# Substitutions in a minibinder against a bacterial RNase H domain

The target is a bacterial RNase H type-1 domain-containing protein.

Target sequence: MQWYINVDGASSGNPGRSGAGVVARDKDGLIILTRSVFLGEMTNNMAEYEALLIALNDAVQNSVKDVTVYTDSQLVANQINGLYKIKNTTLFQYVKKIKQTAGNFNHFAIHYIPREKNREADKLAKDAILKG

Starting binder sequence: NIIILTEAQQQAFLDSVRRRARARLTRTAAESRGPAEKRARLAAAIEELRPAFNAELAAIMRKYPDVPDDFIERFFNTLDGLDREFTDSV

The predicted pose of the binder on its target:
């Protein structure tokens, strides 16, 4: 089973009230699930990572084995793909947890996409801030 | 022979990136006709700017191989922040 997942973390300050948005689709583009989750107070980068972790945990819970993630955060995509050192202890722990969770999959990929192509996840993240 | 990117040099680079990116995005928004064109042209402009500024960061890292780790985070936060600022305004 293959999932294609758009994720976004939003914050109304850095740090600030934060939300996570997740949209998971199958190979045919059918929406399988969405998430709009209030995260409390955190930085924008933490919110991005929380949204990603929510998405991967959902995939694990649904016994998904092939996961592709799309994020509009160049930092997150680059840190997960190992392109830069991570000094920030909090972000390092997120990367570690993400890689551990992704170890449950036969295939895992994460790609940067422009924000224009990530509007559904962005709206869900921002909606979560408004409702939290 | 220690080559160190000072905090002043870090801030000057980030300020320069912000100023140049903002100038391009402001002009793009002003030249656009209607919300749909504006949104599309801002997205395209941002996606042209990212590899160009990423190349400038890479050049700095080659000259200063021991850059502070938070400098890289600040760089991507600068670009992502401008992306949000301009695309949220449409």
């Amino acid at each position: 089973m293959q999932w294609y997942i758009n994720v976004d973390g939003a914050s109304s300050g850095n740090p600030g009230r934060s939300g996570a948005g997740v949209v998971a689709r199958d190979k045919d583009g059918l929406i399988i699930l969405t998430r709009s989750v209030f995260l409390g107070e955190m930085t924008n980068n933490m919110a991005e990572y929380e949204a990603l972790l929510i998405a991967l945990n959902d995939a694990v819970q649904n016994s998904v084995k092939d996961v592709t993630v799309y994020t509009d955060s160049q930092l997150v995509a680059n840190q997960i793909n190992g392109l830069y050192k991570i000094k920030n202890t909090t972000l390092f722990q997120y990367v570690k947890k993400i890689k551990q969770t992704a170890g449950n999959f036969n295939h895992f990929a994460i790609h940067y996409i422009p924000r224009e192509k990530n509007r559904e996840a962005d709206k869900l993240a921002k909606d979560a801030i408004l409702k939290g | 022979n220690i080559i160190i990117l000072t905090e002043a040099q870090q801030q000057a680079f980030l300020d320069s990136v912000r100023r140049r990116a903002r100038a391009r995005l402001t002009r793009t928004a002003a030249e656009s006709r209607g919300p749909a064109e504006k949104r599309a042209r801002l997205a395209a402009a941002i996606e042209e700017l990212r590899p160009a500024f990423n190349a400038e960061l890479a050049a700095i890292m080659r000259k200063y191989p021991d850059v502070p780790d938070d400098f890289i985070e600040r760089f991507f936060n600068t670009l992502d922040g401008l992306d949000r600022e301009f695309t949220d305004s449409v």

All the structures and binding outcomes here come from a prediction model, and none is a measurement.

## 1. N77→D

The calculation favors N77→D, in the binder's third helix, over the starting sequence. Both side chains hydrogen bond to target N45. Aspartate keeps the shape of asparagine and adds a negative charge, which may make it a better acceptor. Elsewhere, binder D69 gains contact with target I86, and binder E73 with target L91. This design becomes the parent sequence.

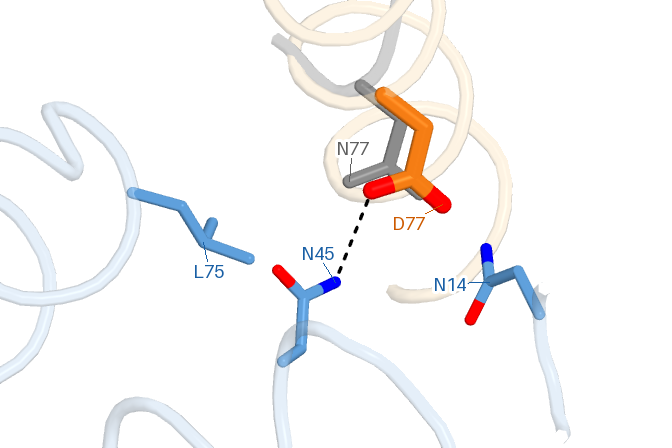
N77→D, with the old side chain in gray, the new one in orange, and target N14, N45 and L75 in blue. The close-ups each come from a single predicted structure, whose polar contacts are dashed; a bond that most other predictions lack is treated as absent in the text.

## 2. I72→V

I72→V, also in helix 3, is disfavored. Valine rests against target Y84 just as isoleucine does, but with one carbon fewer it may cover the aromatic ring less well in this background. The parent sequence keeps I72.

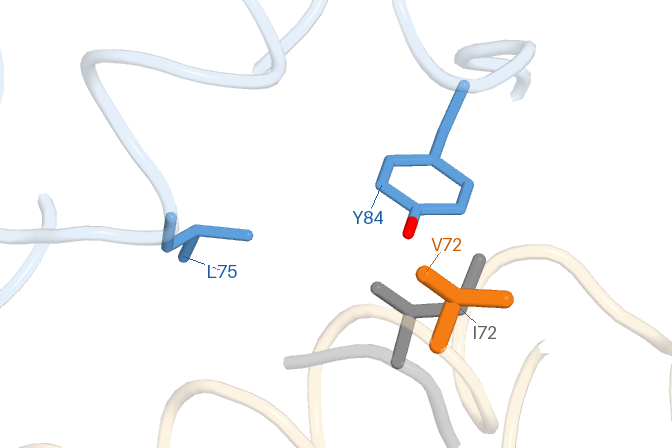
I72→V beside target L75 and Y84.

## 3. N1→Q, L57→F and I72→V

Combining N1→Q at the N-terminus, L57→F in helix 2 and I72→V gives a design the calculation disfavors. Position 1 has no lasting contact with the target in either form. Binder L57 only grazes target Y84, while the larger F57 lies against it, as does V72. The added aromatic contact is evidently not enough to offset the valine, and the parent sequence stays.

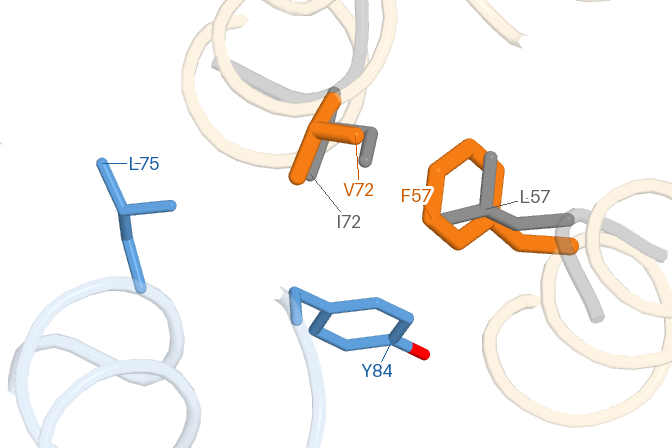
I72→V and L57→F with target L75 and Y84.

## 4. I72→V, E73→R and R84→P

The helix 3 substitutions I72→V, E73→R and R84→P are strongly disfavored together. In the parent sequence, I72 touches target Y84, E73 touches target L75 and L91, and R84 lies against target R115. The variant cannot be placed reliably, so its contacts are unknown. Proline could disrupt the helix, and the charge reversal at 73 could also hurt, but this design does not separate them.

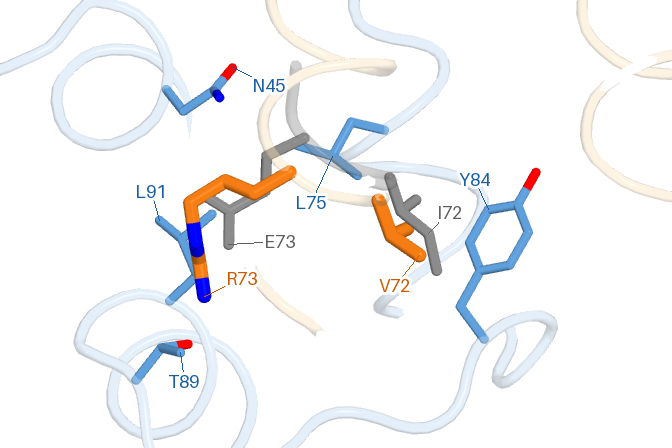
E73→R and I72→V overlaid on the parent's pose, near target L75, Y84, T89 and L91.

## 5. F76→Y, D77→N and D83→E

The calculation strongly disfavors F76→Y, D77→N and D83→E, all in helix 3, and finds no dependable binding mode. Binder F76 normally sits against target Q74, L75 and Y84, where an added hydroxyl may be hard to accommodate. D77→N undoes the earlier gain beside target N45, and D83→E lengthens a side chain that forms a salt bridge with target R115. Any of them could contribute.

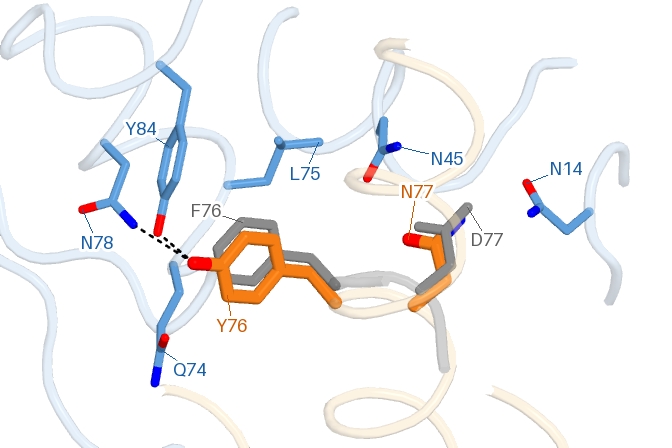
F76→Y and D77→N among target N45, Q74, L75 and Y84.

## 6. D66→E

D66→E, in the loop before helix 3, is neither favored nor disfavored. Aspartate hardly reaches target K87, whereas the longer glutamate forms a salt bridge with it. An ion pair on a loop may gain little once the side chains give up water and freedom of movement. The parent sequence keeps D66.

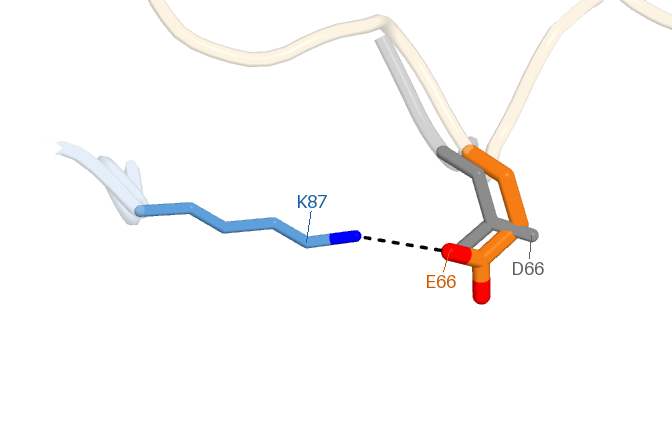
D66→E next to target K87.

## 7. D69→Q

Near the start of helix 3, D69→Q is disfavored. The aspartate contacts target I86, K87 and T89 and hydrogen bonds to the K87 backbone. Glutamine instead contacts target Y84, K85 and I86, and bonds to the K85 backbone. A short carboxylate seems to suit this target loop better than a longer, neutral amide, and D69 stays.

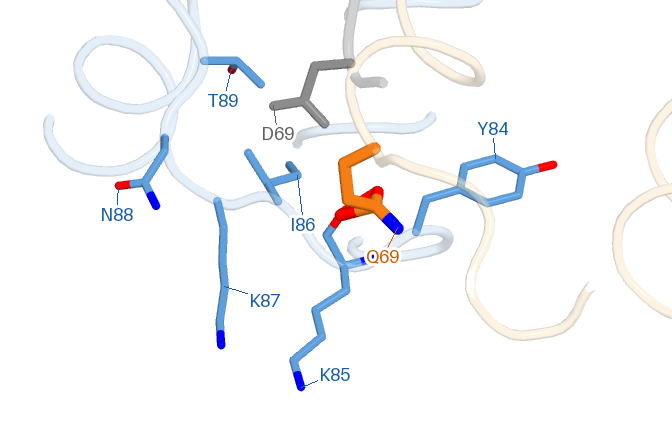
D69→Q along target residues Y84 to T89.

## 8. D69→N, E73→R and D83→P

With D69→N, E73→R and D83→P in helix 3, the design is heavily disfavored. No trustworthy complex emerges, so only the old contacts offer clues. Three acids disappear: D69 at the target loop around K87, E73 beside target L75 and L91, and D83 opposite target R115. Losing negative charge near basic residues is a plausible cause, as is putting proline in a helix.

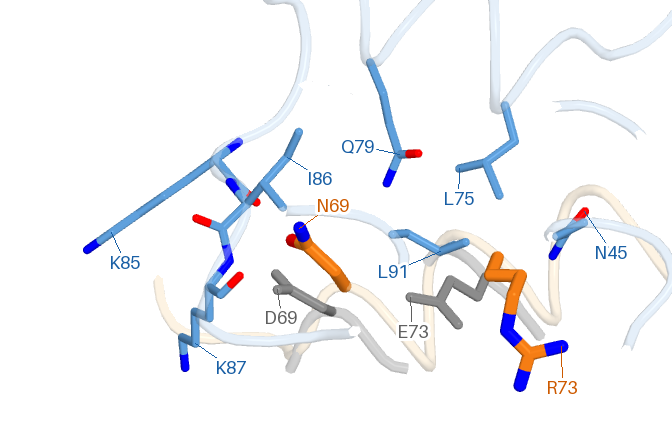
E73→R and D69→N superimposed on the parent's pose, with target L75, I86, K87 and L91.

## 9. R50→S, N54→F and L57→V

Changing helix 2 with R50→S, N54→F and L57→V is strongly disfavored by the calculation. Binder R50 lies against target Q74 and hydrogen bonds to target Y112, while serine bonds only to Q74. Position 54 trades its hydrogen bond to target Q74 for contact with target L83, and position 57 loses its light touch on target Y84.

The binder also shifts. Its A43, F76 and D80 gain contacts with target P114, N78 and S73, respectively, but its E47, M61 and D69 lose theirs with target Y112, Y84 and I86. The original helix 2 side chains probably help position the whole binder.

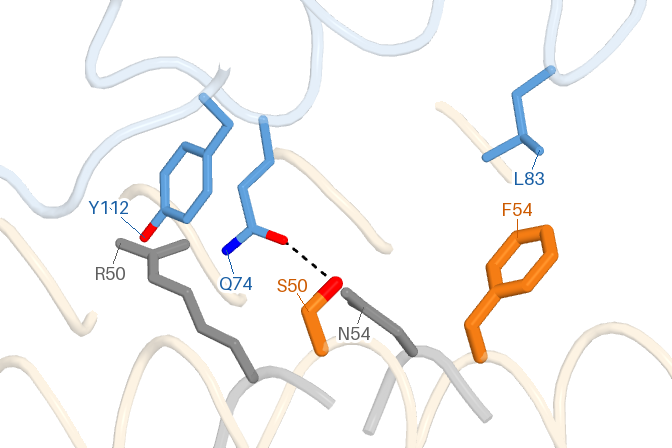
R50→S and N54→F with target Q74, L83 and Y112.

## 10. D83→Q, R84→E and T87→Y

D83→Q, R84→E and T87→Y, toward the end of helix 3, are strongly disfavored as a set. All three original residues meet target R115: D83 by a salt bridge, R84 by packing and T87 by a hydrogen bond. The variant has no reliable placement. A new acid at 84 apparently cannot make up for disturbing this arrangement around the arginine.

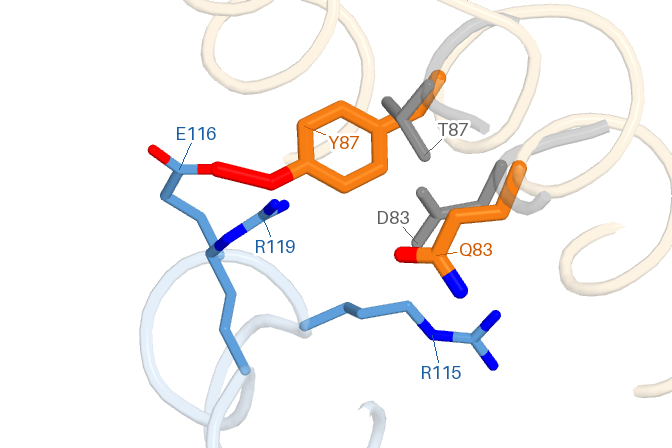
T87→Y and D83→Q near target R115, E116 and R119.

## 11. D83→W

On its own, D83→W is disfavored by a wide margin. The salt bridge to target R115 disappears, and the indole only brushes target Q74 and R115. Binder D80 and R84 gain hydrogen bonds to target S73 and N44, but binder R50 loses its bond to target Y112 and D69 loses contact with target I86. Both lost charge and added bulk may matter, and the parent sequence keeps its small acid.

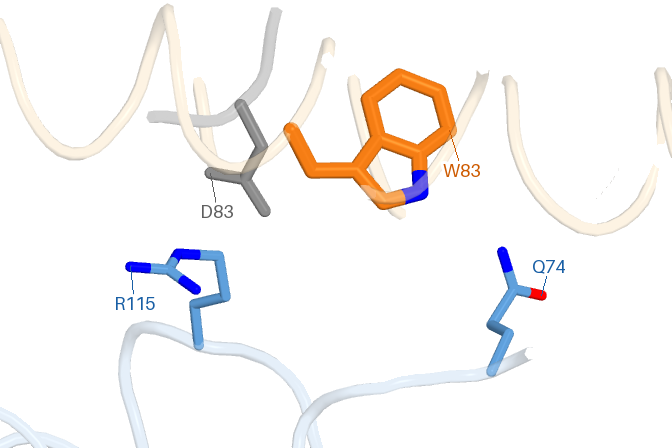
D83→W beside target Q74 and R115.

## 12. A43→L, I72→E and D83→E

The calculation heavily disfavors A43→L in helix 2 combined with I72→E and D83→E. Despite its size, leucine makes less contact with target E116 than alanine does. Binder E72 lies against target L75 and Y84, a probably costly setting for a charge, and binder F76 loses contact with that tyrosine. E83 keeps the salt bridge to target R115, but binder T87 loses its hydrogen bond there.

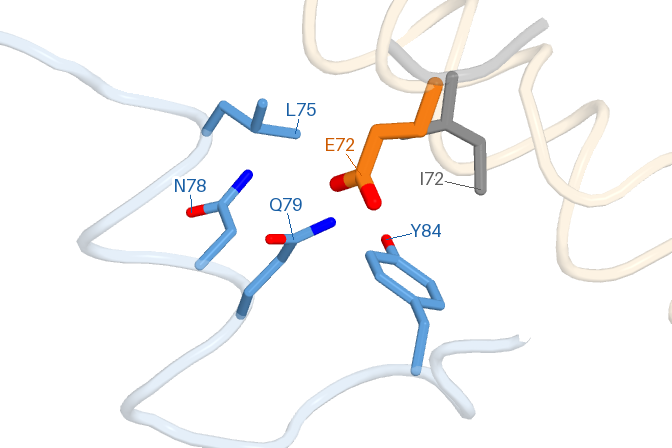
I72→E among target L75, N78, Q79 and Y84.

## 13. N1→Q

The calculation is essentially indifferent to N1→Q alone. Neither amide makes a persistent contact from the binder's N-terminus, which suggests this substitution also matters little in design 3. It is not carried forward.

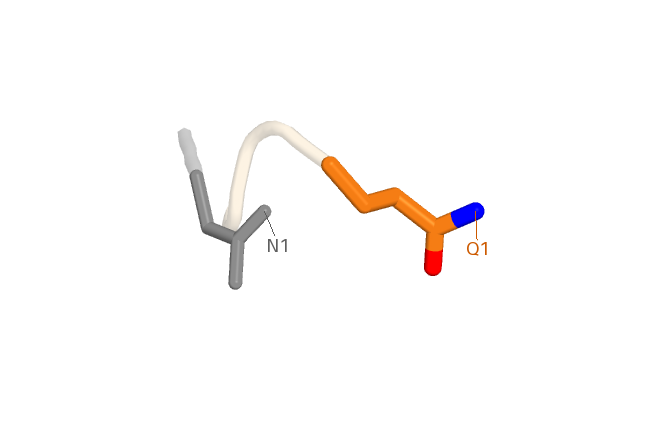
N1→Q, with no target residue near enough to show.

## 14. E47→R, I72→V and D77→N

E47→R in helix 2, together with I72→V and D77→N, is strongly disfavored. Binder E47 hydrogen bonds to target Y112 and rests against it and P114. Arginine gives this up for a glancing contact with target E116. V72 and N77 still meet target Y84 and N45, and binder R50 and D80 gain hydrogen bonds to target Q74 and S73. Losing the E47 contacts probably hurts, but both other substitutions are already suspect from designs 1 and 2.

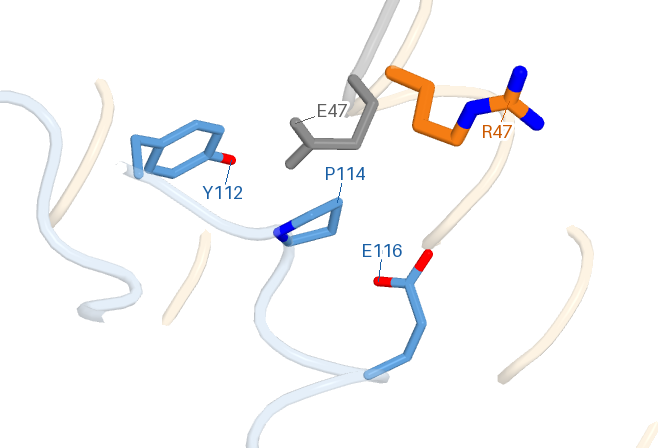
E47→R with target Y112, P114 and E116.

## 15. F76→I

The single substitution F76→I, midway along helix 3, is strongly disfavored. Phenylalanine spans target Q74, L75 and Y84, and with isoleucine the model cannot settle on a complex. A smaller, branched side chain presumably cannot replace the broad face of the ring, so hydrophobicity alone seems insufficient here.

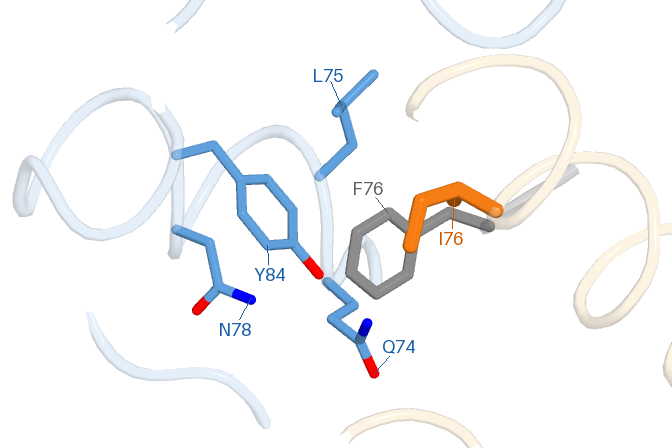
F76→I amid target Q74, L75, N78 and Y84.

## 16. E47→N, I72→V and D83→E

A design carrying E47→N, I72→V and D83→E is disfavored. The shorter, neutral N47 keeps contact with target P114 but loses Y112, while V72 stays on target Y84. E83 touches target R115 without a salt bridge, binder T87 loses its bond to that arginine, and binder R84 brings a positive charge close to it. A new hydrogen bond from binder R50 to target Q74 apparently does not compensate.

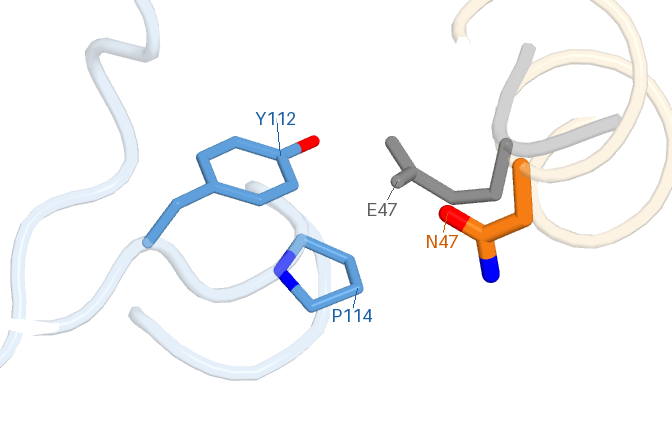
E47→N next to target Y112 and P114.

## 17. I72→V, D77→N and D83→E

The calculation strongly disfavors I72→V with D77→N and D83→E. Contacts from V72 to target Y84 and from N77 to target N45 survive. E83 again touches target R115 without a salt bridge, and binder R84 sits near that like charge. These modest contact changes do not fully explain so large a drop, though the lost charge at 77 likely contributes. The parent sequence is still design 1.

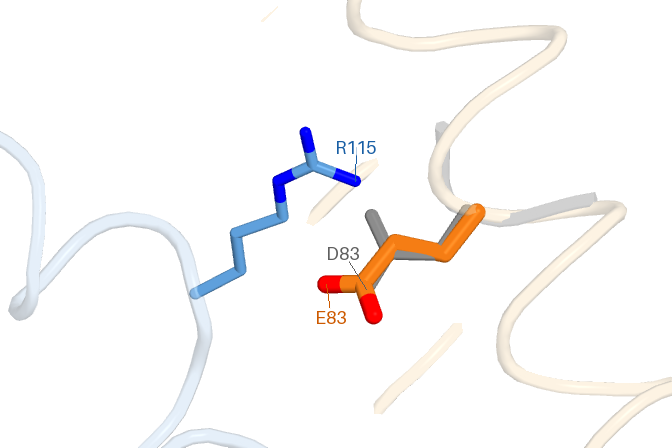
D83→E beside target R115.

## 18. Q9→E, D66→E and I72→V

Q9→E in helix 1, D66→E in the loop and I72→V in helix 3 are together favored by the calculation, and all enter the parent sequence. Position 9 has no stable target contact before or after, E66 lacks the salt bridge seen in design 6, and V72 remains on target Y84. Binder R50 gains a hydrogen bond to target Q74 as N54 loses one, and binder D69 trades packing against target K87 for K85 and N88.

The contacts do not clearly explain the gain, since D66→E alone is neutral and I72→V alone is disfavored. Extra negative charge from E9 might help at a distance, but no design isolates it.

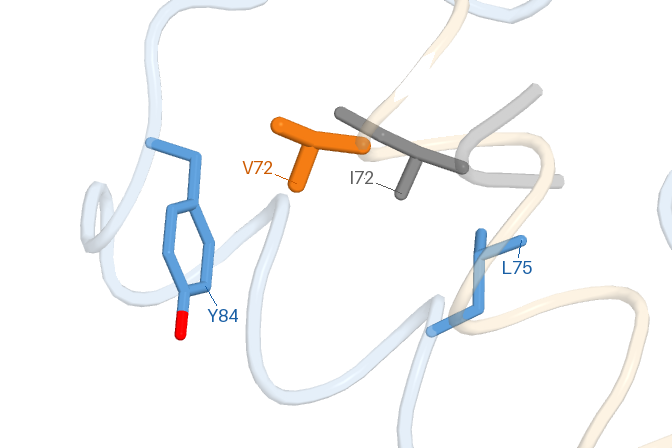
I72→V near target L75 and Y84.

## What this target wants from a binder

The best design overall is design 18, which carries Q9→E, D66→E, I72→V and N77→D. The calculation strongly favors it over the start and predicts its interface with confidence.

Final sequence: NIIILTEAEQQAFLDSVRRRARARLTRTAAESRGPAEKRARLAAAIEELRPAFNAELAAIMRKYPEVPDDFVERFFDTLDGLDREFTDSV

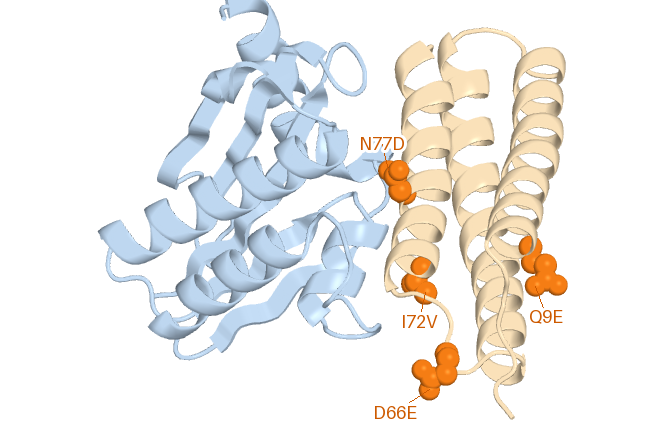
The final complex, with the target in pale blue, the binder in pale orange and the side chains that differ from the start as orange spheres.

The predictions favor a small hydrophobic center on target L75 and Y84. Binder F76 has the clearest support there, with M61 and a branched aliphatic residue at 72 also against the tyrosine. Isoleucine is preferred at 72 in a direct comparison, although valine serves in the best design.

Around that center, they favor short acids on helix 3: D69 against the backbone of target K87 and N88, D77 at target N45, and D83 at target R115. In the final model, binder E73 also hydrogen bonds to target Q79, T89 and T90, D80 to target S73 and the Q74 and L75 backbone, and T87 to target R115. Binder D88 forms salt bridges with target R115 and K126. On helix 2, E47 and R50 provide long polar side chains that bond to target Y112. None of these further positions is tested alone.

The predictions argue against isoleucine at 76, glutamine at 69 and tryptophan at 83. They also disfavor combinations that put proline in helix 3, a charge at 72, arginine at 47 or 73, or glutamate at 83. A new contact does not by itself improve predicted binding, particularly when established contacts are lost along the way.